# Design review: a nanobody against ClgR

The target is the transcriptional regulator ClgR.

Target sequence: MASLVREVIGEVLRGARTSQGRTLREVSDAARVSLGYLSEVERGRKEPSSELLNAICDALRVPLSEVLLDAGERMAREERAAHTATTIDASTKIVIPPVVSLAVA

Starting nanobody, numbered sequentially along the chain: QVQLVETGGGLVQPGGSLRLSCTASGFQSRFSTTNWVRQAPGKGLEWLSGINNINGKTYYVDSVKGRFTISRDNAKNTLYLQMNSLQPDDTAVYFCARAFLGYPSLDPGFAYWGQGTQVTVSS

Predicted complex (target, then binder):
């Protein structure tokens, strides 16, 4: 089932924040939103207004346009995944590398 | 549509070196990691190395540290894997793969894969 737009955007914002080594508090303070609000946006539970989304992107020092392009790519991949064969069987198990662990920070 | 194409595989003698390239076409978001994964004959997939496209930090599995070096040329949209001191057990098909950042799970899987390039190390 396709992800909601707010869920995909939340993933992108979280990835940007954690890759910069910044906490929810640091980014929420810079964006002038509550920590809880930013947490809910990242989890896809809140749909921010265009103004608030822009404020969050400014706080993250990433262009909103790049966030939207990335979100579109994730959605496009999801839409095509059932129809595109890869070199590797989708059922093949992969040990996820440490770079994913850094995204948790 | 995103496509990844690996090149640079071949036959080398033990102790030799190869540099693999992975050229991406289509839109390539930097909110991702780009990785090298290999599959030896009759074996499962083994993650080797990755680069975080936001901060440029590189990561390696312990078995290749000091021998393999991942790098990226953003102008050419190309990922490299420099492999030195190759041994017969490095024989495998090598894939480049991309995974999106920000998943709540620690195990999001890779979103895109290349077709792979064969590396054979034998005397």
């Amino acid at each position: 089932m396709a992800s909601l737009v707010r869920e995909v955007i939340g993933e992108v914002l979280r990835g940007a924040r954690t890759s910069q080594g910044r906490t929810l508090r640091e980014v929420s303070d810079a964006a002038r939103v509550s920590l809880g609000y930013l947490s809910e946006v990242e989890r896809g539970r809140k749909e921010p207004s265009s103004e608030l989304l822009n404020a969050i992107c400014d706080a993250l020092r990433v262009p909103l346009s790049e966030v939207l392009l990335d979100a579109g790519e994730r959605m496009a991949r999801e839409e095509r995944a059932a129809h595109t064969a890869t070199t590797i069987d989708a059922s093949t198990k992969i040990v996820i590398p440490p770079v994913v662990s850094l995204a948790v920070a | 549509q995103v496509q990844l194409v690996e090149t640079g595989g071949g036959l080398v003698q033990p102790g030799g070196s190869l540099r693999l390239s992975c050229t991406a076409s289509g839109f390539q978001s930097r909110f991702s990691t780009t990785n090298w994964v290999r599959q030896a004959p009759g074996k499962g997939l083994e993650w080797l190395s990755g680069i975080n496209n936001i901060n440029g930090k590189t990561y390696y599995v312990d078995s290749v540290k000091g021998r393999f070096t991942i790098s990226r040329d953003n102008a050419k949209n190309t990922l490299y894997l420099q492999m030195n001191s190759l041994q017969p057990d490095d024989t495998a098909v090598y894939f480049c793969a991309r995974a999106f950042l920000g998943y709540p799970s620690l195990d999001p899987g890779f979103a895109y894969w290349g077709q792979g390039t064969q590396v054979t190390v034998s005397s």

All structures and binding outcomes here come from computed models of the complex, not from measurements.

## 1. Phe31→Asn + Leu106→Trp

Phe31→Asn + Leu106→Trp in the binder produces looser predicted binding than the starting design, which remains the parent. In CDR1, Phe31 nestles among target Val12, Ala16, Val62, Glu66, Val67 and Asp70, while CDR3 Leu106 only grazes the target. The mutant has no reliable pose. A small amide probably suits this partly hydrophobic patch poorly, though the tryptophan may also contribute.

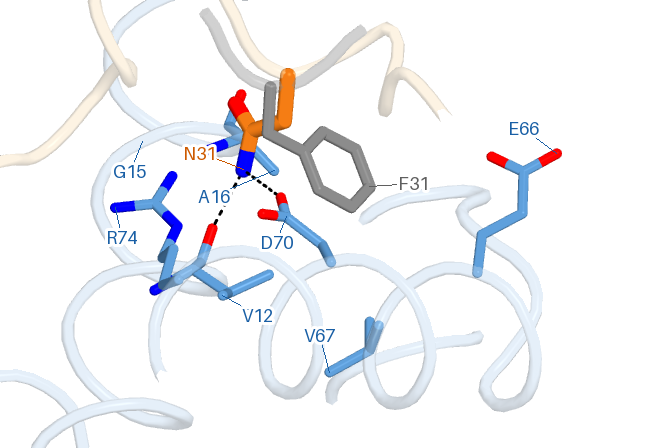
Phe31→Asn, with the old side chain gray, the new one orange, and target residues including Val12, Ala16 and Val67 blue. Throughout, dashed lines are the polar contacts of just the one model drawn; the discussion ignores those that don't recur across predictions.

## 2. Gly102→Pro

Gly102→Pro appears to impair binding in the prediction. The parent's CDR3 Gly102 brushes target Glu11, Arg14 and Gly15. Such light contacts do not explain the loss, and the mutant's placement is uncertain; proline may forbid a backbone shape that the loop needs.

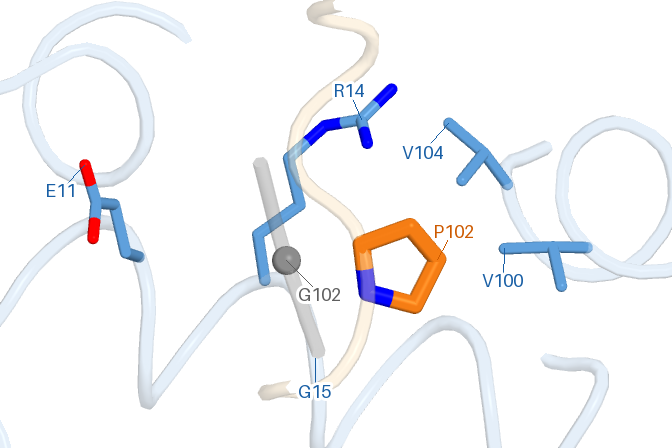
Gly102→Pro beside target Glu11, Arg14 and Gly15.

## 3. Asn55→Ser

Put simply, Asn55→Ser is predicted to make the binder stick much less tightly. In CDR2, Asn55 hydrogen-bonds to the backbone of target Ser19. Serine is also polar but may be too short to reach, although no dependable mutant structure confirms this.

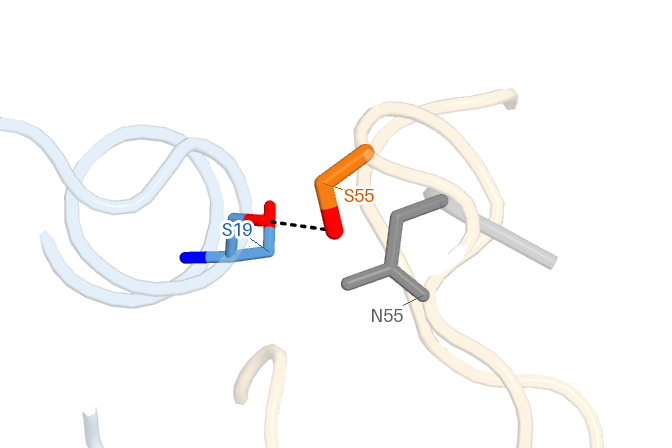
Asn55→Ser beside target Ser19.

## 4. Phe31→Tyr + Tyr103→His

Compared with the parent, Phe31→Tyr + Tyr103→His produces far looser predicted binding. Tyrosine adds a hydroxyl where binder Phe31 meets the target's valines, while histidine replaces a CDR3 ring that skims target Glu11, Arg14 and Arg74. Crowding or burying the hydroxyl could be costly, but the pose is unresolved and neither substitution is tested alone.

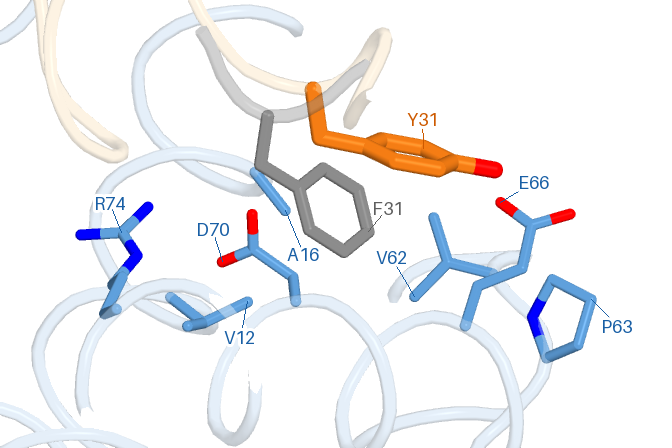
Phe31→Tyr laid onto the parent's pose, near target Val12, Ala16, Val62 and Asp70.

## 5. Phe31→Tyr + Gly102→Ala

Phe31→Tyr + Gly102→Ala appears to impair modelled binding severely. The complex again lacks a trustworthy arrangement. Both Tyr31 mutants fare badly, which suggests that the patch around target Val12 prefers an unsubstituted ring. Alanine, like proline, may also restrict the binder's loop at position 102.

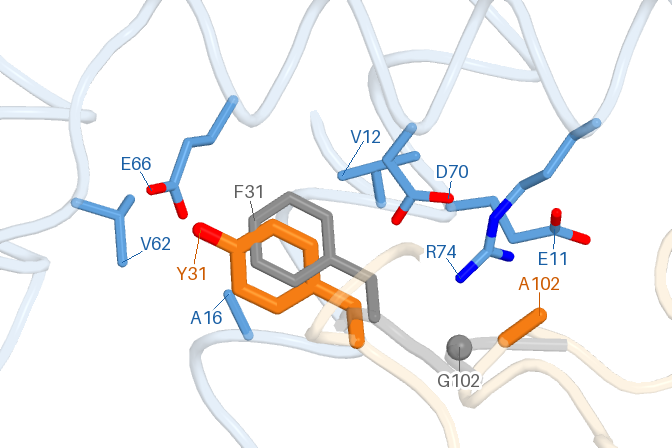
Phe31→Tyr + Gly102→Ala with target Glu11, Val12, Ala16 and Val62.

## 6. Asn52→Gly + Phe100→Leu

Asn52→Gly + Phe100→Leu is expected to make the binder hold less tightly. In the parent, CDR2 Asn52 hydrogen-bonds to target Ser19, and CDR3 Phe100 lies against target Glu73 and Arg74. The substitutions remove the amide and the flat ring, respectively. Either loss could matter, and the new contacts cannot be assigned.

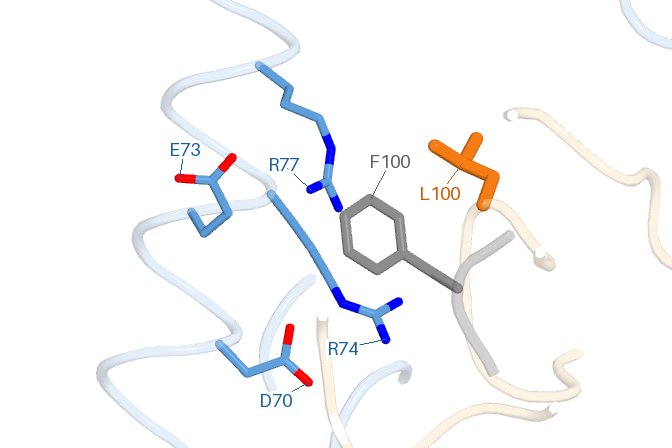
Phe100→Leu beside target Asp70, Glu73, Arg74 and Arg77.

## 7. Phe27→Val + Tyr59→Asn

Phe27→Val + Tyr59→Asn gives looser computed binding than the parent. CDR1 Phe27 rests on target Leu69 and Glu73, and CDR2 Tyr59 on target Val99. Smaller side chains probably cover less of these surfaces, though the mutant cannot be placed with confidence.

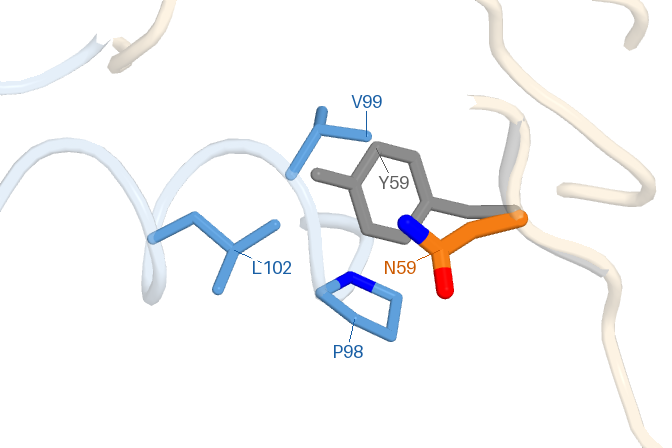
Tyr59→Asn overlaid on the parent's pose, near target Pro98, Val99 and Leu102.

## 8. Asp107→Val

Asp107→Val appears to have essentially no effect on predicted binding, so the parent stands. CDR3 Asp107 makes only glancing contact with target Ile94 and Ile96. With valine the pose shifts and the side chain finds no lasting partner, consistent with a position that contributes little.

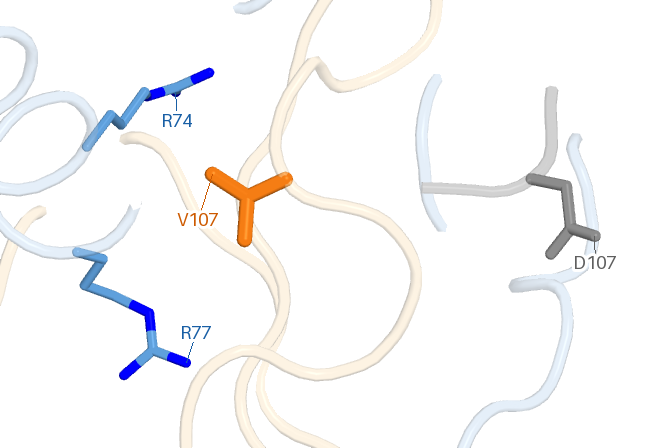
Asp107→Val with the parent laid onto the new pose, showing target Arg74 and Arg77.

## 9. Pro108→Ser + Tyr112→His

In short, Pro108→Ser + Tyr112→His weakens the binder's predicted grip. Within CDR3, Pro108 sits against target Ile96 and Tyr112 against target Arg77. Serine gives up a rigid, nonpolar ring and histidine offers a smaller face, but without a clear pose both remain possible causes.

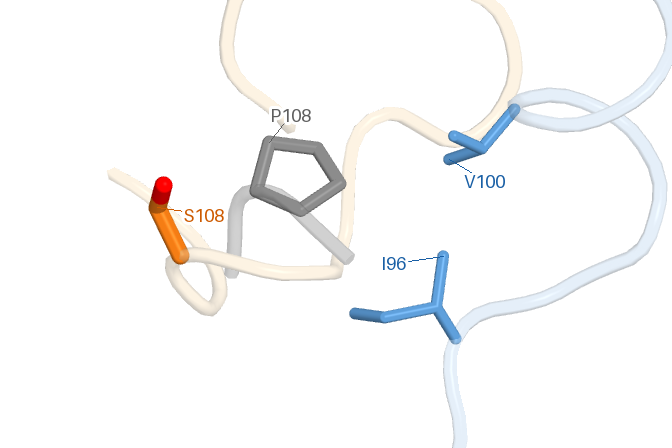
Pro108→Ser superposed on the parent's pose, near target Ile96 and Val100.

## 10. Ser29→Asp + Asn55→Gln

Against the parent, Ser29→Asp + Asn55→Gln produces much looser modelled binding. CDR1 Ser29 hydrogen-bonds to target Asp70, so aspartate would bring like charges together. Glutamine keeps binder Asn55's amide but may overshoot the target's Ser19 backbone. Both explanations are inferences, since the mutant's position is poorly defined.

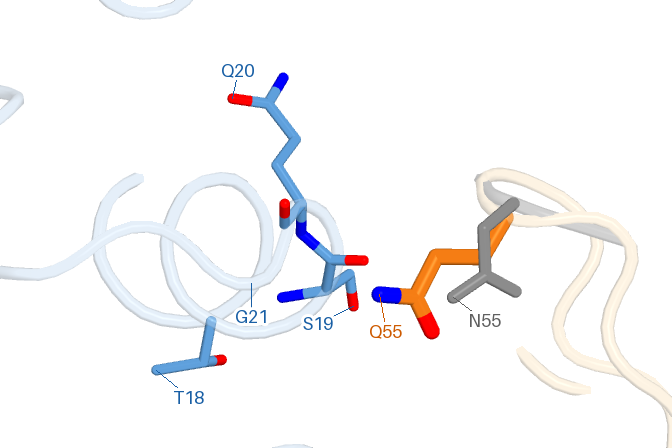
Asn55→Gln laid onto the parent's pose, beside target Thr18, Ser19, Gln20 and Gly21.

## 11. Ser29→Arg + Ser105→Asp

Ser29→Arg + Ser105→Asp appears to impair computed binding sharply. Arginine complements the charge of target Asp70, yet may be too bulky for the place Ser29 occupies. CDR3 Ser105 has no stable target contact, although a new charge there could disturb the loop. No convincing pose separates these possibilities.

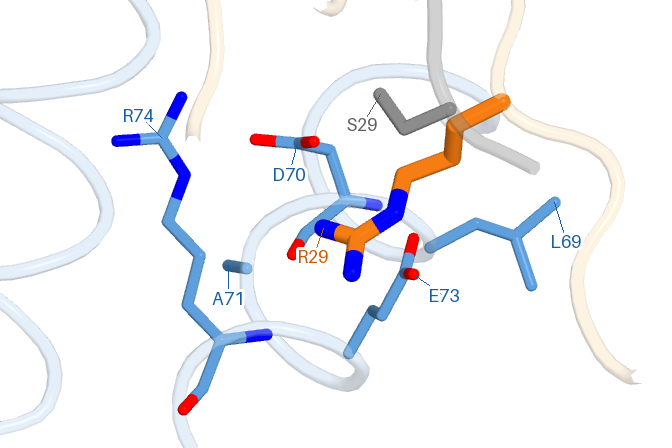
Ser29→Arg overlaid on the parent's pose, near target Leu69, Asp70 and Glu73.

## 12. Arg30→Trp + Thr33→Trp

Put simply, Arg30→Trp + Thr33→Trp is predicted to make the binder stick less tightly, leaving the starting design as parent. Binder Arg30 forms a salt bridge with target Glu66, which tryptophan cannot replace. Thr33, also in CDR1, has no regular target partner, and added bulk might distort the loop. The mutant's geometry remains uncertain.

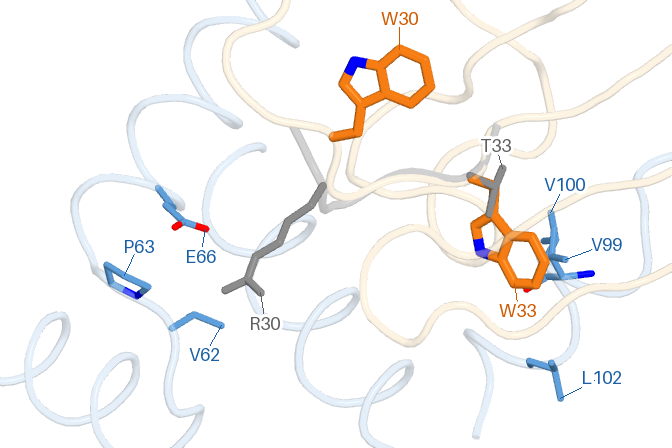
Arg30→Trp + Thr33→Trp laid onto the parent's pose, with target Pro63, Glu66, Val99 and Val100.

## 13. Phe100→Tyr + Gly109→Met

Phe100→Tyr + Gly109→Met produces far tighter predicted binding than the parent, and both substitutions carry forward. Where Phe100 only leaned on target Glu73 and Arg74, Tyr100 hydrogen-bonds to Glu73 and lies against Arg74 and Arg77. A hydroxyl-bearing ring plausibly suits this charged helix.

Binder Gly109 grazed target Ile96, and Met109 has no persistent contact. The pose also shifts, bringing binder Tyr59, Pro104 and Phe110 against target Val100, Glu11 and Ile96, respectively. The gain cannot be assigned to either substitution alone.

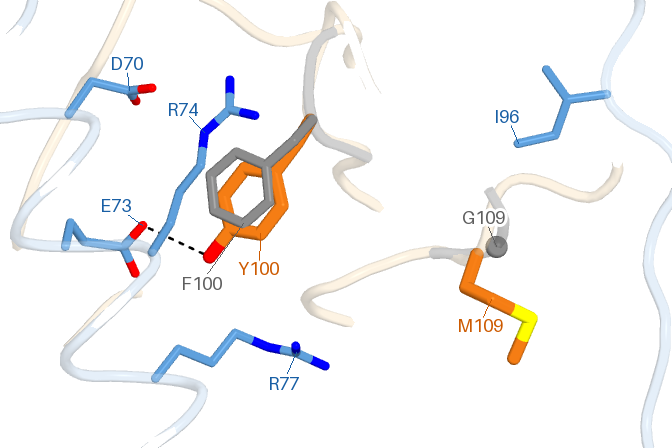
Phe100→Tyr + Gly109→Met with target Glu73, Arg74, Arg77 and Ile96.

## 14. Ile54→Leu

Ile54→Leu appears to improve modelled binding and joins the parent. Both side chains rest on target Ala16 and Ser19, while binder Tyr59 gains a hydrogen bond to the backbone of target Val99. Moving the side-chain branch outward may let CDR2 settle more comfortably against the helix.

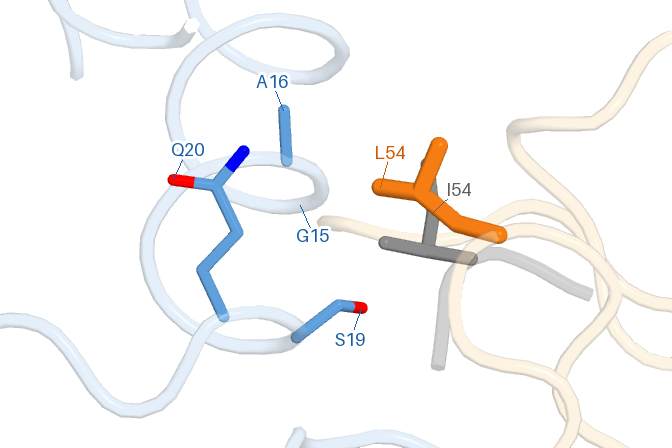
Ile54→Leu beside target Gly15, Ala16, Ser19 and Gln20.

## 15. Arg30→Ile

Arg30→Ile is expected to make the binder stick less tightly and is not kept. Isoleucine still touches target Glu66 but cannot form the salt bridge. As the pose moves, binder Tyr100 adds packing against target Glu73, while binder Phe110 loses target Ile94 and Ile96. Together with the Trp30 mutant, this suggests that the positive charge matters.

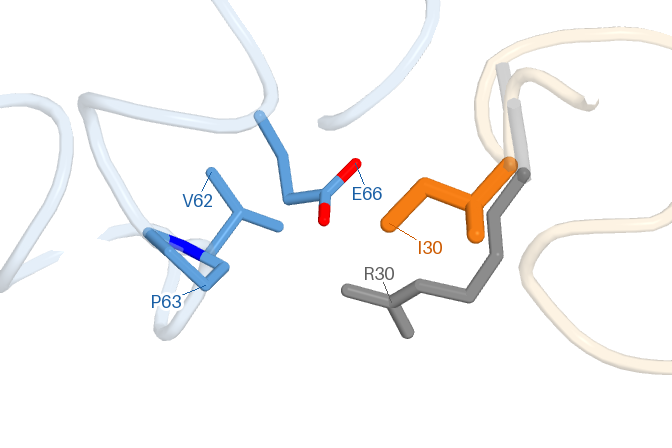
Arg30→Ile beside target Val62, Pro63 and Glu66.

## 16. Ser105→Thr + Tyr112→Lys

Ser105→Thr + Tyr112→Lys produces far looser computed binding than the parent and is dropped. The parent's Tyr112 now hydrogen-bonds to target Glu73 and Arg80 and lies against Glu73 and Arg77. Lysine merely brushes Arg77, perhaps repelled by the arginines. Binder Thr105 picks up faint contact with target Val95 and Ile96, and the pose shifts, with the same Tyr100 gain and Phe110 losses as in the previous mutant. Losing the tyrosine is the likelier cause, though it is not isolated.

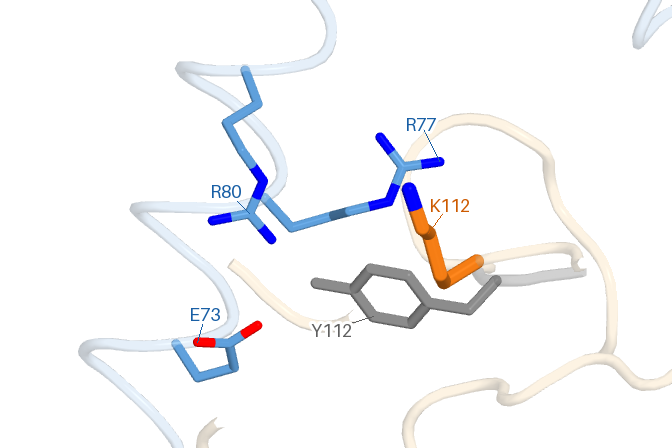
Tyr112→Lys beside target Glu73, Arg77 and Arg80.

## 17. Thr34→Asn + Tyr103→Lys

Thr34→Asn + Tyr103→Lys appears to improve predicted binding, and this mutant becomes the parent. Binder Tyr103 only skimmed target Glu11 and Arg14, whereas Lys103 lies along Glu11 and forms a salt bridge with it. That pairing is a plausible explanation. CDR1 position 34 has no consistent target contact before or after, but could act indirectly.

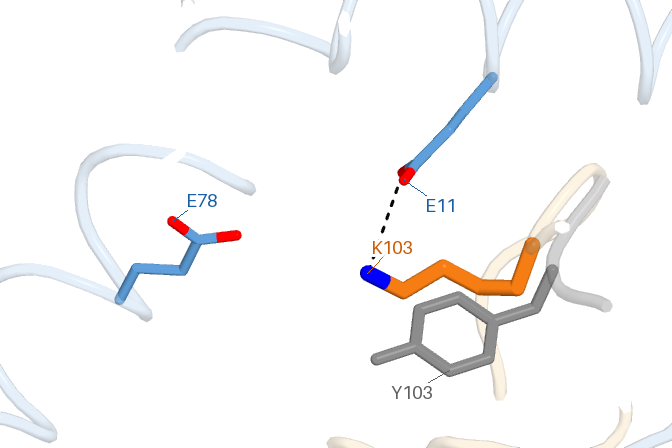
Tyr103→Lys with target Glu11 and Glu78.

## 18. Leu101→Met

Put simply, Leu101→Met loosens the binder's predicted hold, so leucine stays. Both CDR3 residues cover target Gly15 and hydrogen-bond through their backbone to target Arg74, and methionine also reaches target Ser19. The contacts do not explain the loss; ordering a more flexible side chain may carry a cost.

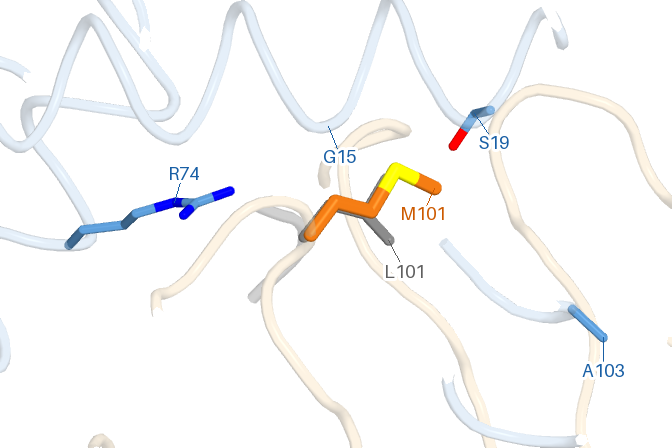
Leu101→Met beside target Gly15, Ser19 and Arg74.

## The best design and what the predictions favor

The best design carries Thr34→Asn + Ile54→Leu + Phe100→Tyr + Tyr103→Lys + Gly109→Met. Its predicted binding is far better than the starting design's, and its interface is modelled with confidence.

Final sequence: QVQLVETGGGLVQPGGSLRLSCTASGFQSRFSTNNWVRQAPGKGLEWLSGINNLNGKTYYVDSVKGRFTISRDNAKNTLYLQMNSLQPDDTAVYFCARAYLGKPSLDPMFAYWGQGTQVTVSS

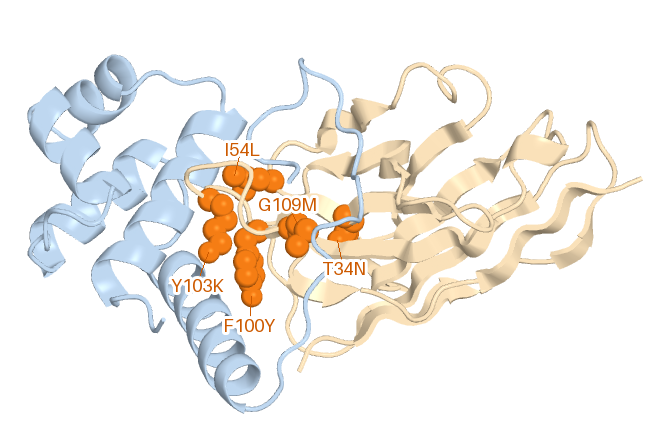
The whole final complex, with the target pale blue, the binder pale orange and side chains that differ from the start as orange spheres.

In CDR1, the predictions favor Phe31 on the patch around target Val12, Val62 and Val67, with Phe27 over target Leu69. Beside them, small, polar Ser29 meets target Asp70, and positive Arg30 pairs with target Glu66. In CDR2, they favor Asn52 and Asn55 hydrogen-bonding to target Ser19, with nonpolar Leu54 alongside.

In CDR3, they favor tyrosines at 100 and 112, which combine packing and hydrogen bonds along the target helix from Glu73 to Arg80. They also favor Leu101, a flexible Gly102, and Lys103 opposite target Glu11. Binder Phe110 and framework Leu45, Trp47 and Trp113 add nonpolar contact with the target's loop residues from Ile88 to Val100.

Single substitutions support the preferences at binder positions 30, 54, 55, 101 and 102; the rest depend on paired changes or contacts alone. The predictions argue against adding polarity at 31, placing a charge at 29 or 112, removing the charge at 30, changing the reach of 55 or stiffening 102.